# Design review: a nanobody against a Vagococcus LytTR-type domain

The target is the HTH LytTR-type domain-containing protein from Vagococcus.

Target sequence: MNTYVKVNNHISNATIHFLKNHLYITSHQGYFKGQTISLKCQDIYYVTSTSVFGGKQICFSYENTYYTLYTQGLGMADYFERHLGL

Starting nanobody: QVQLVESGGGSVQAGGSLRLSCAASGVTDRIYFMGWFRQAPGKQREFVAAININLEYTYYADSVKGRFTITRDNAKNTMYLQMDSLKPEDTAVYYCNALARTERGNSAEYWGQGTQVTVSS

Co-folded model of the target and the binder:
Amino acid sequence: MNTYVKVNNHISNATIHFLKNHLYITSHQGYFKGQTISLKCQDIYYVTSTSVFGGKQICFSYENTYYTLYTQGLGMADYFERHLGL
Amino acid sequence: QVQLVESGGGSVQAGGSLRLSCAASGVTDRIYFMGWFRQAPGKQREFVAAININLEYTYYADSVKGRFTITRDNAKNTMYLQMDSLKPEDTAVYYCNALARTERGNSAEYWGQGTQVTVSS
């Protein structure tokens, strides 16, 4: 599933998926290009979801790093929200 | 439209114990996260402990692991923080926090007014 991700102050297009209680983020451009970040879901905290034009911004913290997942449409947002316990 | 009321704060000597409670009222059926933060004078508010209700994950700051235990009673919409082996550095105002889904599916954040915990040497 591809969308935009903000990691602290850096936005990139990334492939995102949940597997075995981990969130995997693989950046395709810019910061961390080609690298896969693995986040344990049990260590992802303070998850919020906010409606924006045509989608949602899903924000959370992990080890002093702040993440924003930008979604389009309700299907992608529902996928992230279910896996993050909203 | 969620109200959070903390109780159980007070003064104890170092090594003592306290149990904090946070009672939630109002529209509580969409709360998915509850937790405790604290703020000492002159310092920034810091995370203490929390629960993700739907995933049943608990979280603890390193400074309190092994000494504090967070629990929740769903029937009473009440969260508890058992604080054992208290230290003077635990002295702070403790705030209850909750995240809930609105009817539109957004996240809303709620805070209690705080309860003072004082640990003397």

Every structure and every binding effect described here is computed, not measured. Residues are numbered sequentially along each chain.

## CDR2 and CDR3 across the binding face

Round 1 makes three replacements in the starting design: Asn54Phe and Tyr57Trp in CDR2, and Leu99Phe in CDR3. With all three in place, predicted binding to the target is far weaker than for the incumbent, which stays as it is. In the incumbent, the Asn54 side chain hydrogen-bonds to the backbone of target Gly85 and rests against that residue. Tyr57 lies against target Cys41 and Gln42, and Leu99 against target Tyr46 and Thr48. The variant has no reliable modelled placement, so its new contacts cannot be read. Phenylalanine at 54 cannot replace asparagine's side-chain hydrogen bond, which may contribute, but the round does not separate the three changes.

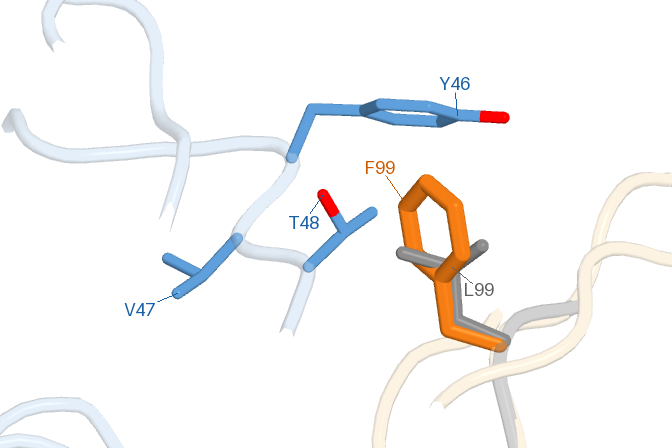
Leu99Phe, with the old side chain in gray, the new one in orange and target residues Tyr46, Val47 and Thr48 in blue; the variant is laid onto the earlier design's pose. Dashes in these pictures mark polar contacts in a single prediction; only those that persist from model to model count as bonds in the text.

Round 2 makes one replacement, Asn54Arg, in CDR2. The Asn54Arg variant binds the target far better, probably, and becomes the incumbent. Arg54 still rests against target Gly85, but the hydrogen bond that Asn54 made to that residue's backbone is gone. Arginine is longer and positively charged, which may suit this edge of the target. Even so, the listed contacts do not account for so large a gain.

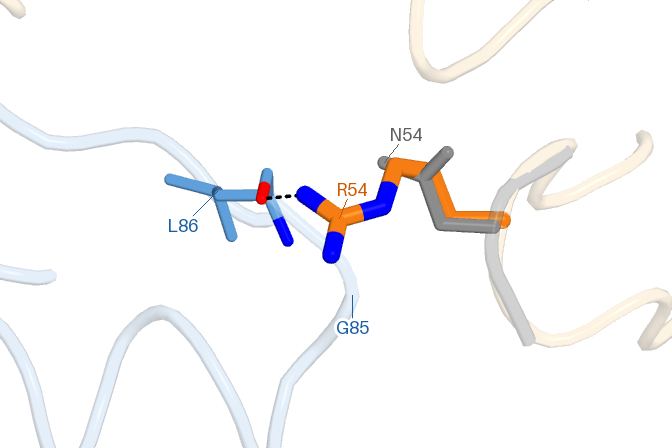
Asn54Arg, shown with target residues Gly85 and Leu86.

## CDR1 and its neighbours

Round 3 pairs Tyr32His in CDR1 with Gly105Arg in CDR3. Tried together, they make binding to the target drop sharply, per model, and the incumbent stands. Tyr32 uses its side chain to hydrogen-bond to the backbone of target Val47 and also covers target Leu86. Gly105 contributes through its own backbone, which hydrogen-bonds to target Lys56. No dependable pose emerges for the variant. Arginine would bring a positive charge close to the positively charged Lys56, a plausible source of repulsion, though the histidine could be equally to blame.

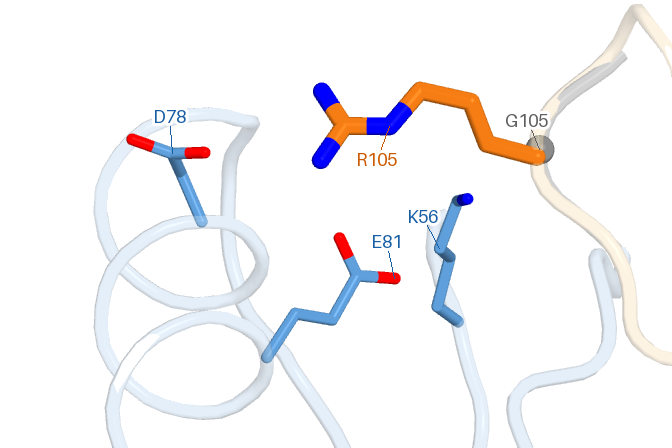
Gly105Arg, shown with target residues Lys56, Asp78 and Glu81.

Round 4 changes two CDR2 tyrosines, with Tyr57Asp and Tyr59Leu. Regarding the target, this variant is predicted to be a far worse binder than the incumbent, which is kept. Before the change, Tyr57 covers target Cys41 and Gln42, while Tyr59 lies along target Asp43, Ile44 and Tyr45 and hydrogen-bonds to the backbone of Ile44. Afterwards the nanobody is modelled on a different patch. There Asp57 hydrogen-bonds to the backbone of target Phe53 and Gly54 and touches Phe53, and Leu59 sits among target Ile11, Phe53 and Tyr70. Losing two aromatic side chains at once may loosen the hold on the original site, but the pair cannot be split.

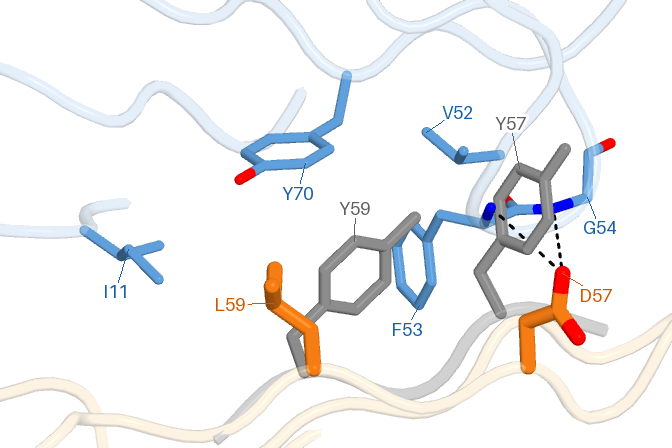
Tyr59Leu and Tyr57Asp, shown with target residues Ile11, Val52, Phe53, Gly54 and Tyr70; the old binder is laid onto the new pose.

Round 5 combines Tyr32Asp and Phe33His in CDR1 with Asn52Gly in CDR2. With these in place, binding to the target is predicted to be far weaker than for the incumbent, so none is carried forward. The incumbent's Tyr32 engages target Val47 and Leu86, Phe33 sits on target Tyr46, and the Asn52 side chain hydrogen-bonds to the backbone of target Leu84. The model does not settle on a trustworthy position for the variant. Glycine has no side chain with which to keep the Leu84 bond, a likely cost among three that cannot be told apart.

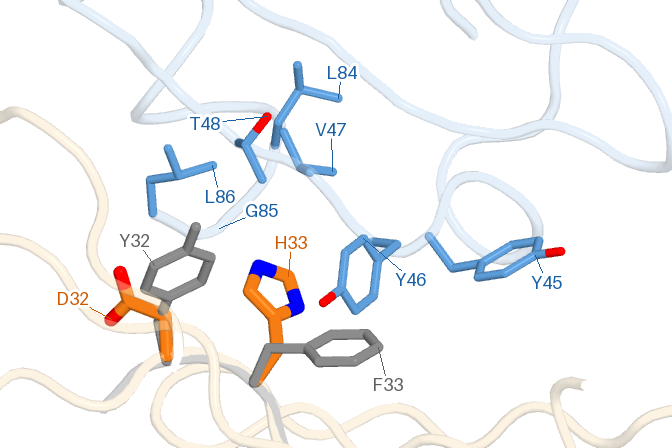
Phe33His and Tyr32Asp, shown with target residues Tyr45, Tyr46, Val47, Thr48, Leu84, Gly85 and Leu86; the variant is laid onto the earlier design's pose.

## CDR3 over Tyr46, and the two ends of the site

Round 6 makes a single CDR3 replacement, Leu99Met. The Leu99Met variant binds the target far worse, probably, and the incumbent remains. Leu99 touches both target Tyr46 and Thr48, whereas Met99 keeps only Thr48. Nearby, binder Phe47 loses its contact with target Tyr45, and binder Asn97 no longer lies against Tyr46. Both side chains are nonpolar, so shape and flexibility, rather than polarity, seem the likelier difference.

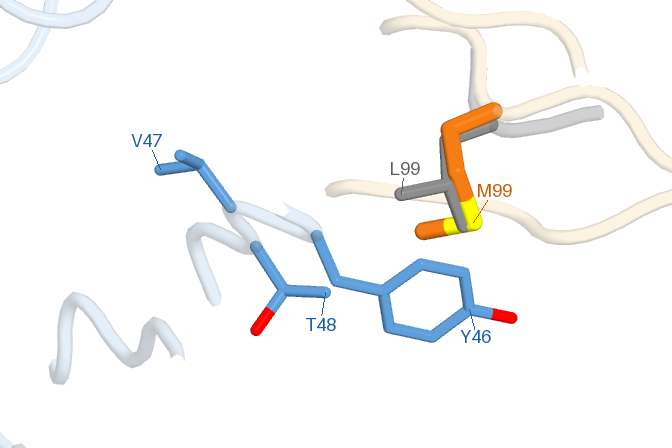
Leu99Met, shown with target residues Tyr46, Val47 and Thr48.

Round 7 makes three CDR2 replacements: Asn52Gly, Arg54Met and Leu55Glu. Tried together, they make binding to the target fall a long way, per model, and the incumbent is retained. It holds target Leu84 and Gly85 with this stretch: Asn52 bonds to the backbone of Leu84, Arg54 rests on Gly85, and Leu55 covers both. The variant is modelled elsewhere, around target Gln72. The backbones of Met54 and Glu55 hydrogen-bond to that residue, Met54 also touches Leu74, and Gly52 only grazes Gln72. Putting a charged glutamate where a nonpolar leucine was buried against the target may be costly, but the round does not isolate it.

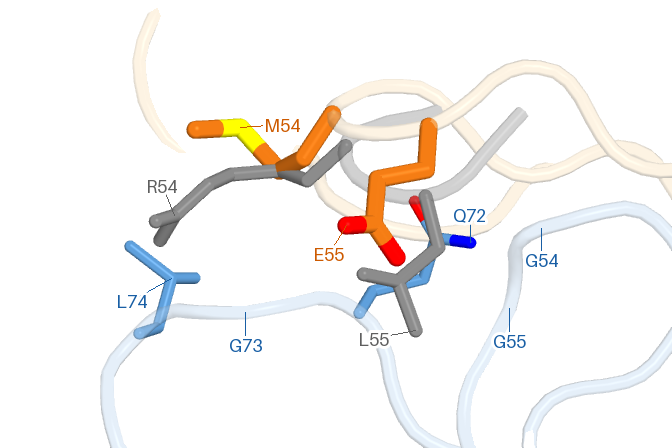
Leu55Glu and Arg54Met, shown with target residues Gly54, Gly55, Gln72, Gly73 and Leu74; the old binder is laid onto the new pose.

Round 8 pairs Tyr59Ala in CDR2 with Asn106Asp in CDR3. Regarding the target, this variant is predicted to be a better binder than the incumbent, and both replacements carry forward. Ala59 keeps only the contact with target Asp43, giving up Ile44 and Tyr45. Asp106 retains the side-chain hydrogen bonds to target Ser51 and to its backbone, and now also lies against that serine. Elsewhere, binder Trp111 gains contact with target Tyr46 while binder Asn97 loses its hydrogen bond there. Aspartate is close in size to asparagine and still polar, which fits its keeping the serine contacts. The share of the gain owed to each replacement is unknown.

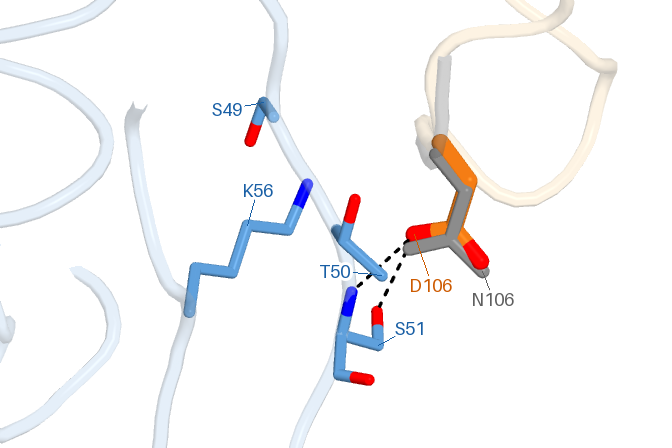
Asn106Asp, shown with target residues Ser49, Thr50, Ser51 and Lys56.

## Position 33 and the tyrosine pair

Round 9 combines Phe33Trp in CDR1 with Arg104Ser in CDR3. With both in place, binding to the target is predicted to be far weaker than for the incumbent, which is kept. Phe33 touches target Tyr45 and Tyr46, but Trp33 keeps only Tyr45 as the pose shifts. Ala59 loses target Asp43, and binder Asn97 and Trp111 both lose Tyr46. Position 104 has no lasting target contact before or after. Tryptophan's greater bulk may help push the loop out of place, though the serine's part is unresolved.

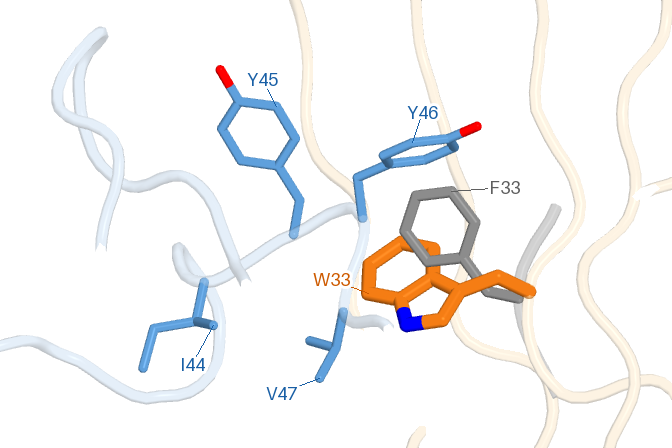
Phe33Trp, shown with target residues Ile44, Tyr45, Tyr46 and Val47.

Round 10 pairs Phe33Trp with Ile53Leu in CDR2. The variant binds the target worse, probably, and the incumbent stays. Here Trp33 keeps both target tyrosines, and position 53 touches nothing steadily in either design. The losses are elsewhere: Arg54 gives up a side-chain hydrogen bond to the backbone of target Leu86, Ala59 leaves Asp43, and Trp111 leaves Tyr46. These fit a weaker interface without showing which replacement causes them.

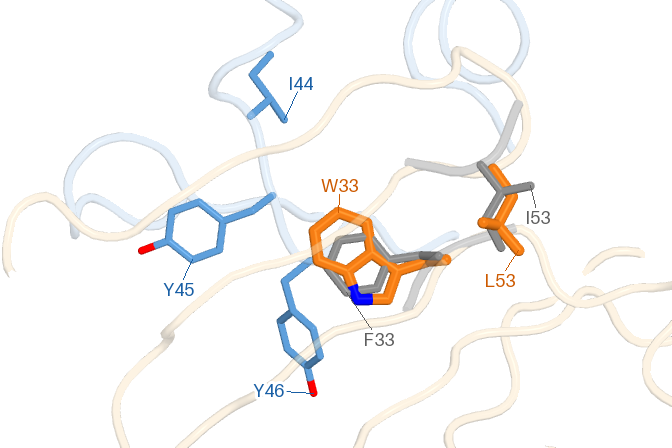
Phe33Trp and Ile53Leu, shown with target residues Ile44, Tyr45 and Tyr46.

## Polar anchors in CDR1 and CDR2

Round 11 makes three replacements: Tyr32Phe in CDR1, with Asn52Ser and Tyr57His in CDR2. Tried together, they make binding to the target drop steeply, per model, and the incumbent is unchanged. Its Tyr32 and Asn52 bond to the backbones of target Val47 and Leu84, and its Tyr57 now hydrogen-bonds to target Asn21 as well as covering Cys41 and Gln42. The variant's position is too uncertain to interpret. Phenylalanine lacks the hydroxyl needed to keep the Tyr32 hydrogen bond, one probable loss among three changes.

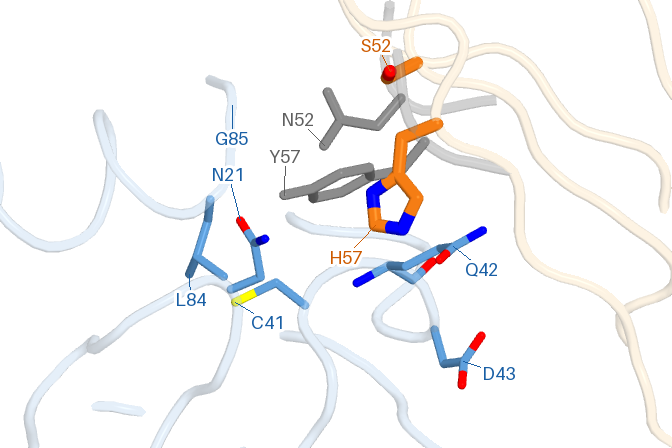
Tyr57His and Asn52Ser, shown with target residues Asn21, Cys41, Gln42, Asp43, Leu84 and Gly85; the variant is laid onto the earlier design's pose.

Round 12 makes two CDR2 replacements, Leu55Asn and Tyr57His. Regarding the target, this variant is predicted to be a far worse binder than the incumbent, and neither change is adopted. Leu55 covers target Leu84 and Gly85, but Asn55 has no lasting contact. His57 hydrogen-bonds to the backbone of target Gln42 and touches that residue, yet loses Asn21 and Cys41. Ala59 gains Tyr45, while Asn52 loses its bond to Leu84, Arg54 leaves Gly85 and Trp111 leaves Tyr46. Polar asparagine is probably a poor stand-in for leucine on this surface, although the histidine may share the cost.

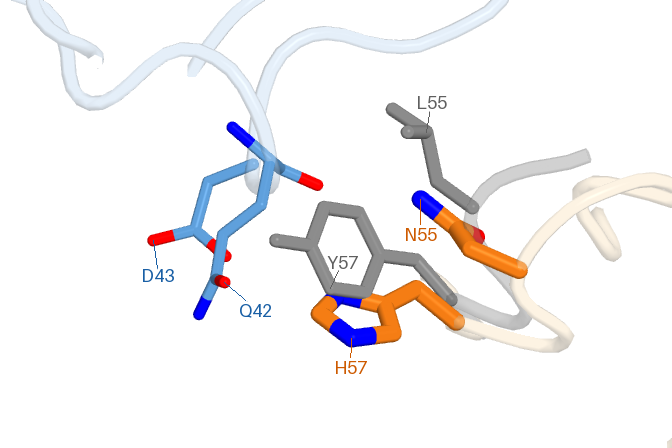
Tyr57His and Leu55Asn, shown with target residues Gln42 and Asp43; the old binder is laid onto the new pose.

Round 13 joins Tyr32Trp in CDR1 to Tyr57Thr in CDR2. With both in place, binding to the target is predicted to be far weaker than for the incumbent, which stands. The contacts at stake are those of Tyr32 with target Val47 and Leu86, and of Tyr57 with Asn21, Cys41 and Gln42. No pose is firm enough to show what replaces them. Threonine is smaller and has no aromatic ring to cover Cys41 and Gln42, a possible cost that the round cannot separate from the tryptophan's.

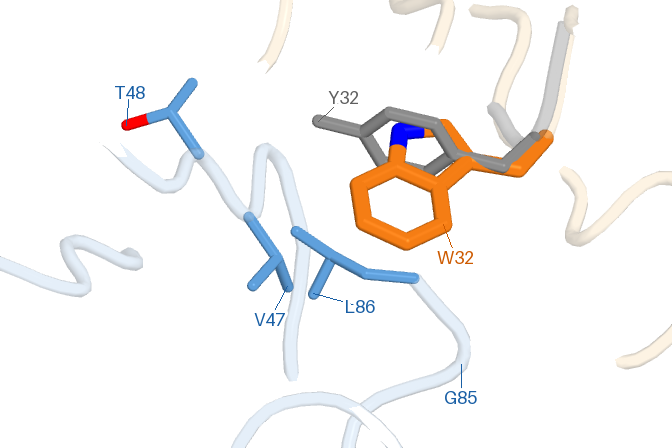
Tyr32Trp, shown with target residues Val47, Thr48, Gly85 and Leu86; the variant is laid onto the earlier design's pose.

## CDR1 and CDR2, contacting and silent positions

Round 14 makes Phe33Trp on its own. The Phe33Trp variant binds the target far worse, probably, and the incumbent is kept. Trp33 still touches target Tyr45 and Tyr46, and the only listed loss is binder Trp111's contact with Tyr46. That seems too little to explain so large a drop.

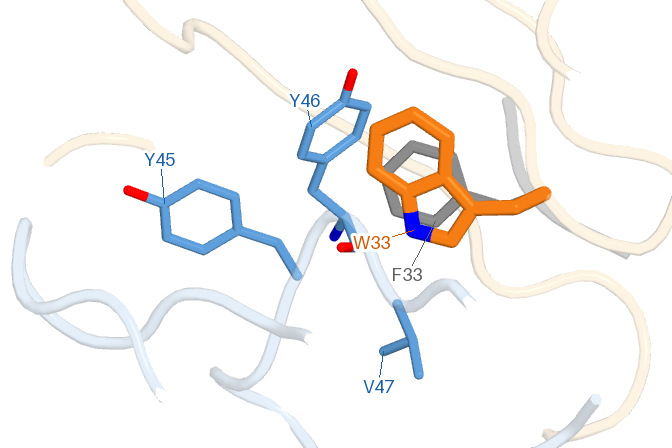
Phe33Trp, shown with target residues Tyr45, Tyr46 and Val47.

Round 15 combines Tyr32Phe in CDR1 with Asn52Thr and Thr58Asn in CDR2. Tried together, they make binding to the target plunge, per model, and the incumbent remains. Tyr32 and Asn52 supply the bonds to the backbones of target Val47 and Leu84, while Thr58 only brushes Gln42. The variant again lacks a pose that can be trusted. Loss of the tyrosine hydroxyl is a reasonable suspect, but not an isolated one.

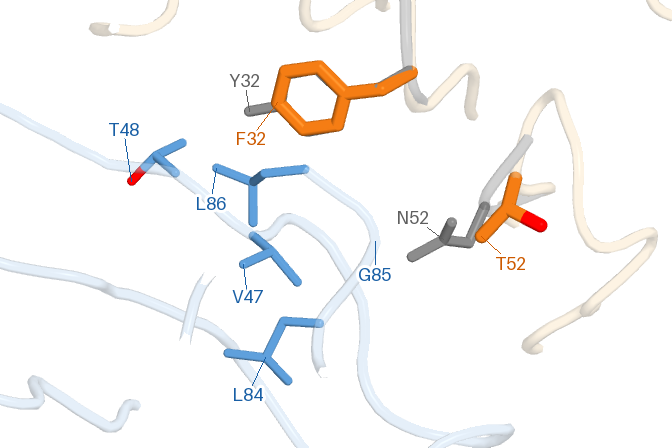
Tyr32Phe and Asn52Thr, shown with target residues Val47, Thr48, Leu84, Gly85 and Leu86; the variant is laid onto the earlier design's pose.

Round 16 makes one CDR2 replacement, Glu56Gly. Regarding the target, this variant is predicted to be a worse binder than the incumbent, so Glu56 stays. Neither residue has a steady target contact, so the interface does not explain the result. Glycine's extra backbone freedom may unsettle the loop.

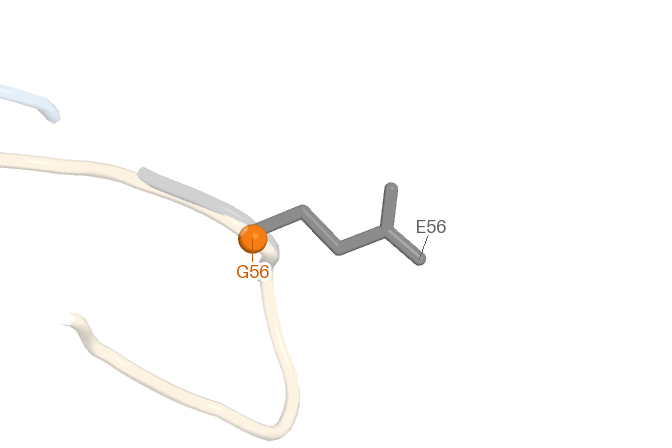
Glu56Gly, with no target residue close enough to be drawn.

Round 17 makes three replacements: Asp29Ser and Phe33Trp in CDR1, and Asn97Leu in CDR3. With these in place, binding to the target is predicted to be stronger than for the incumbent, and all three carry forward. Trp33 keeps target Tyr45 and Tyr46, and Leu97 keeps Asn97's contact with Tyr46. Binder Glu109 gains contact with Tyr46, while Phe37 and Trp111 lose it. Position 29 has no steady contact either way. Nonpolar leucine may suit the tyrosine ring better than asparagine does. Since Phe33Trp alone is predicted to be harmful, its companions matter here, but their separate effects are unknown.

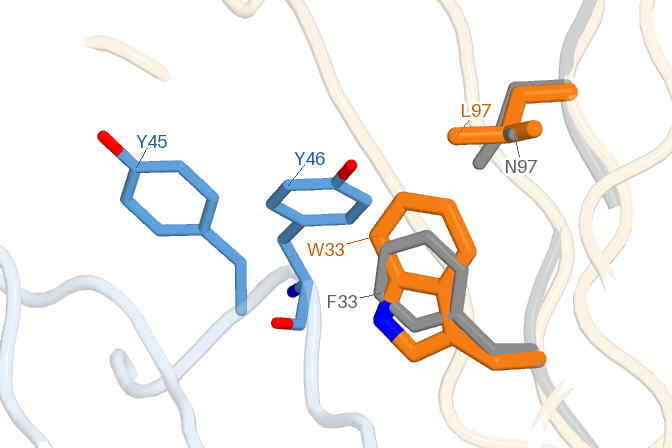
Phe33Trp and Asn97Leu, shown with target residues Tyr45 and Tyr46.

Round 18 makes one CDR2 replacement, Leu55Met. The Leu55Met variant binds the target about equally, probably, and the incumbent keeps its leucine. Met55 still touches target Gly85 but gives up Leu84. Both side chains are nonpolar, which may be why the change is tolerated.

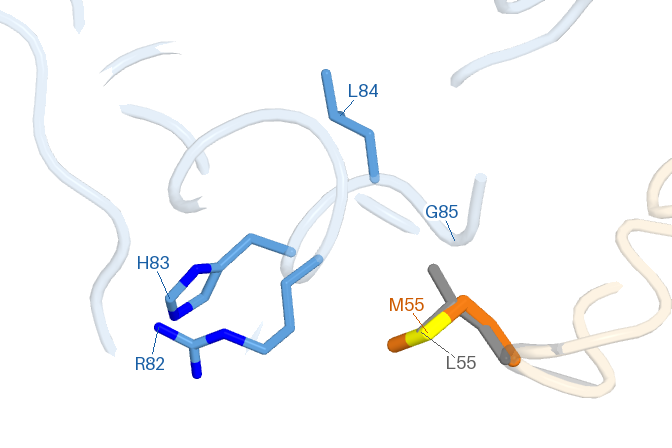
Leu55Met, shown with target residues Arg82, His83, Leu84 and Gly85.

Round 19 makes one CDR1 replacement, Tyr32Val. Tried alone, it makes binding to the target drop severely, per model, and the incumbent stays. Val32 loses the hydrogen bond to the backbone of target Val47 and only skims Gly85 and Leu86. Asp106 also loses its contact with the side of Ser51, though not its hydrogen bonds. Valine has neither the hydroxyl nor the ring of tyrosine, which fits the size of the loss.

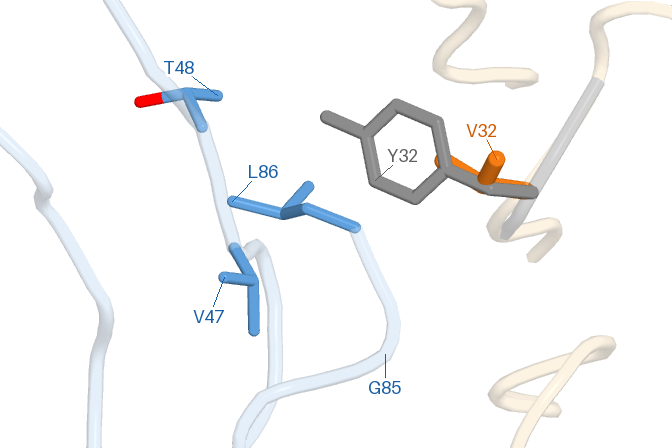
Tyr32Val, shown with target residues Val47, Thr48, Gly85 and Leu86.

## The resulting complex

The overall best is the Round 17 design, which carries Asp29Ser, Phe33Trp, Asn54Arg, Tyr59Ala, Asn97Leu and Asn106Asp. It is predicted to bind far more strongly than the starting nanobody, and its modelled interface is confident.

Final nanobody: QVQLVESGGGSVQAGGSLRLSCAASGVTSRIYWMGWFRQAPGKQREFVAAINIRLEYTAYADSVKGRFTITRDNAKNTMYLQMDSLKPEDTAVYYCLALARTERGDSAEYWGQGTQVTVSS

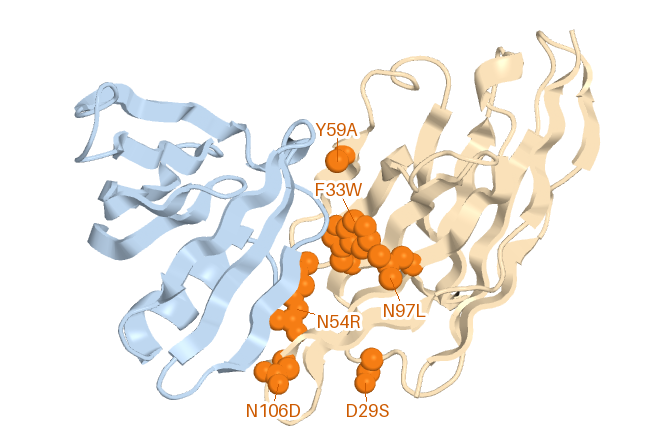
The whole final complex, with the target in pale blue, the binder in pale orange and the side chains that differ from the start as orange spheres.

## What this target wants from a binder

The predictions favor tyrosine at binder position 32, where it combines a hydrogen bond to the backbone of target Val47 with cover over Leu86. Valine alone is strongly disfavored there. Histidine, aspartate, phenylalanine and tryptophan appear only in failed combinations, so the case against each is weaker.

At the target's C-terminal end, arginine at 54 has the clearest support, since it brings a large predicted gain on its own. Position 55 favors a nonpolar side chain: leucine and methionine come out about level, while glutamate and asparagine occur only in losing groups. Asparagine at 52 and tyrosine at 57 are sensible to keep, given their contacts with Leu84 and with Asn21, Cys41 and Gln42. Their substitutes have never been tested alone. Alanine at 59 is acceptable beside Asp106, so a large side chain is not essential there.

In CDR3, leucine at 99 suits target Tyr46 and Thr48, and even methionine is predicted to be costly. Leucine at 97 and aspartate at 106 belong to improved combinations, facing Tyr46 and Ser51 respectively, but neither has isolated credit. Glycine at 105 is the cautious choice near Lys56, where added positive charge is a plausible hazard. Arg101, which forms a salt bridge with target Glu81 despite sitting near Lys56, and Ser107, which bonds to Ser49, are untested and best left alone.

Position 33 depends on context: tryptophan is predicted to hurt alone, yet it belongs to the best design alongside Ser29 and Leu97. Glu56 is a reminder that a residue without target contacts can still matter. Above all, the predictions advise against trading away the polar anchors or the nonpolar cover at the core of this site, and against crediting any one member of a group that has only been tested together.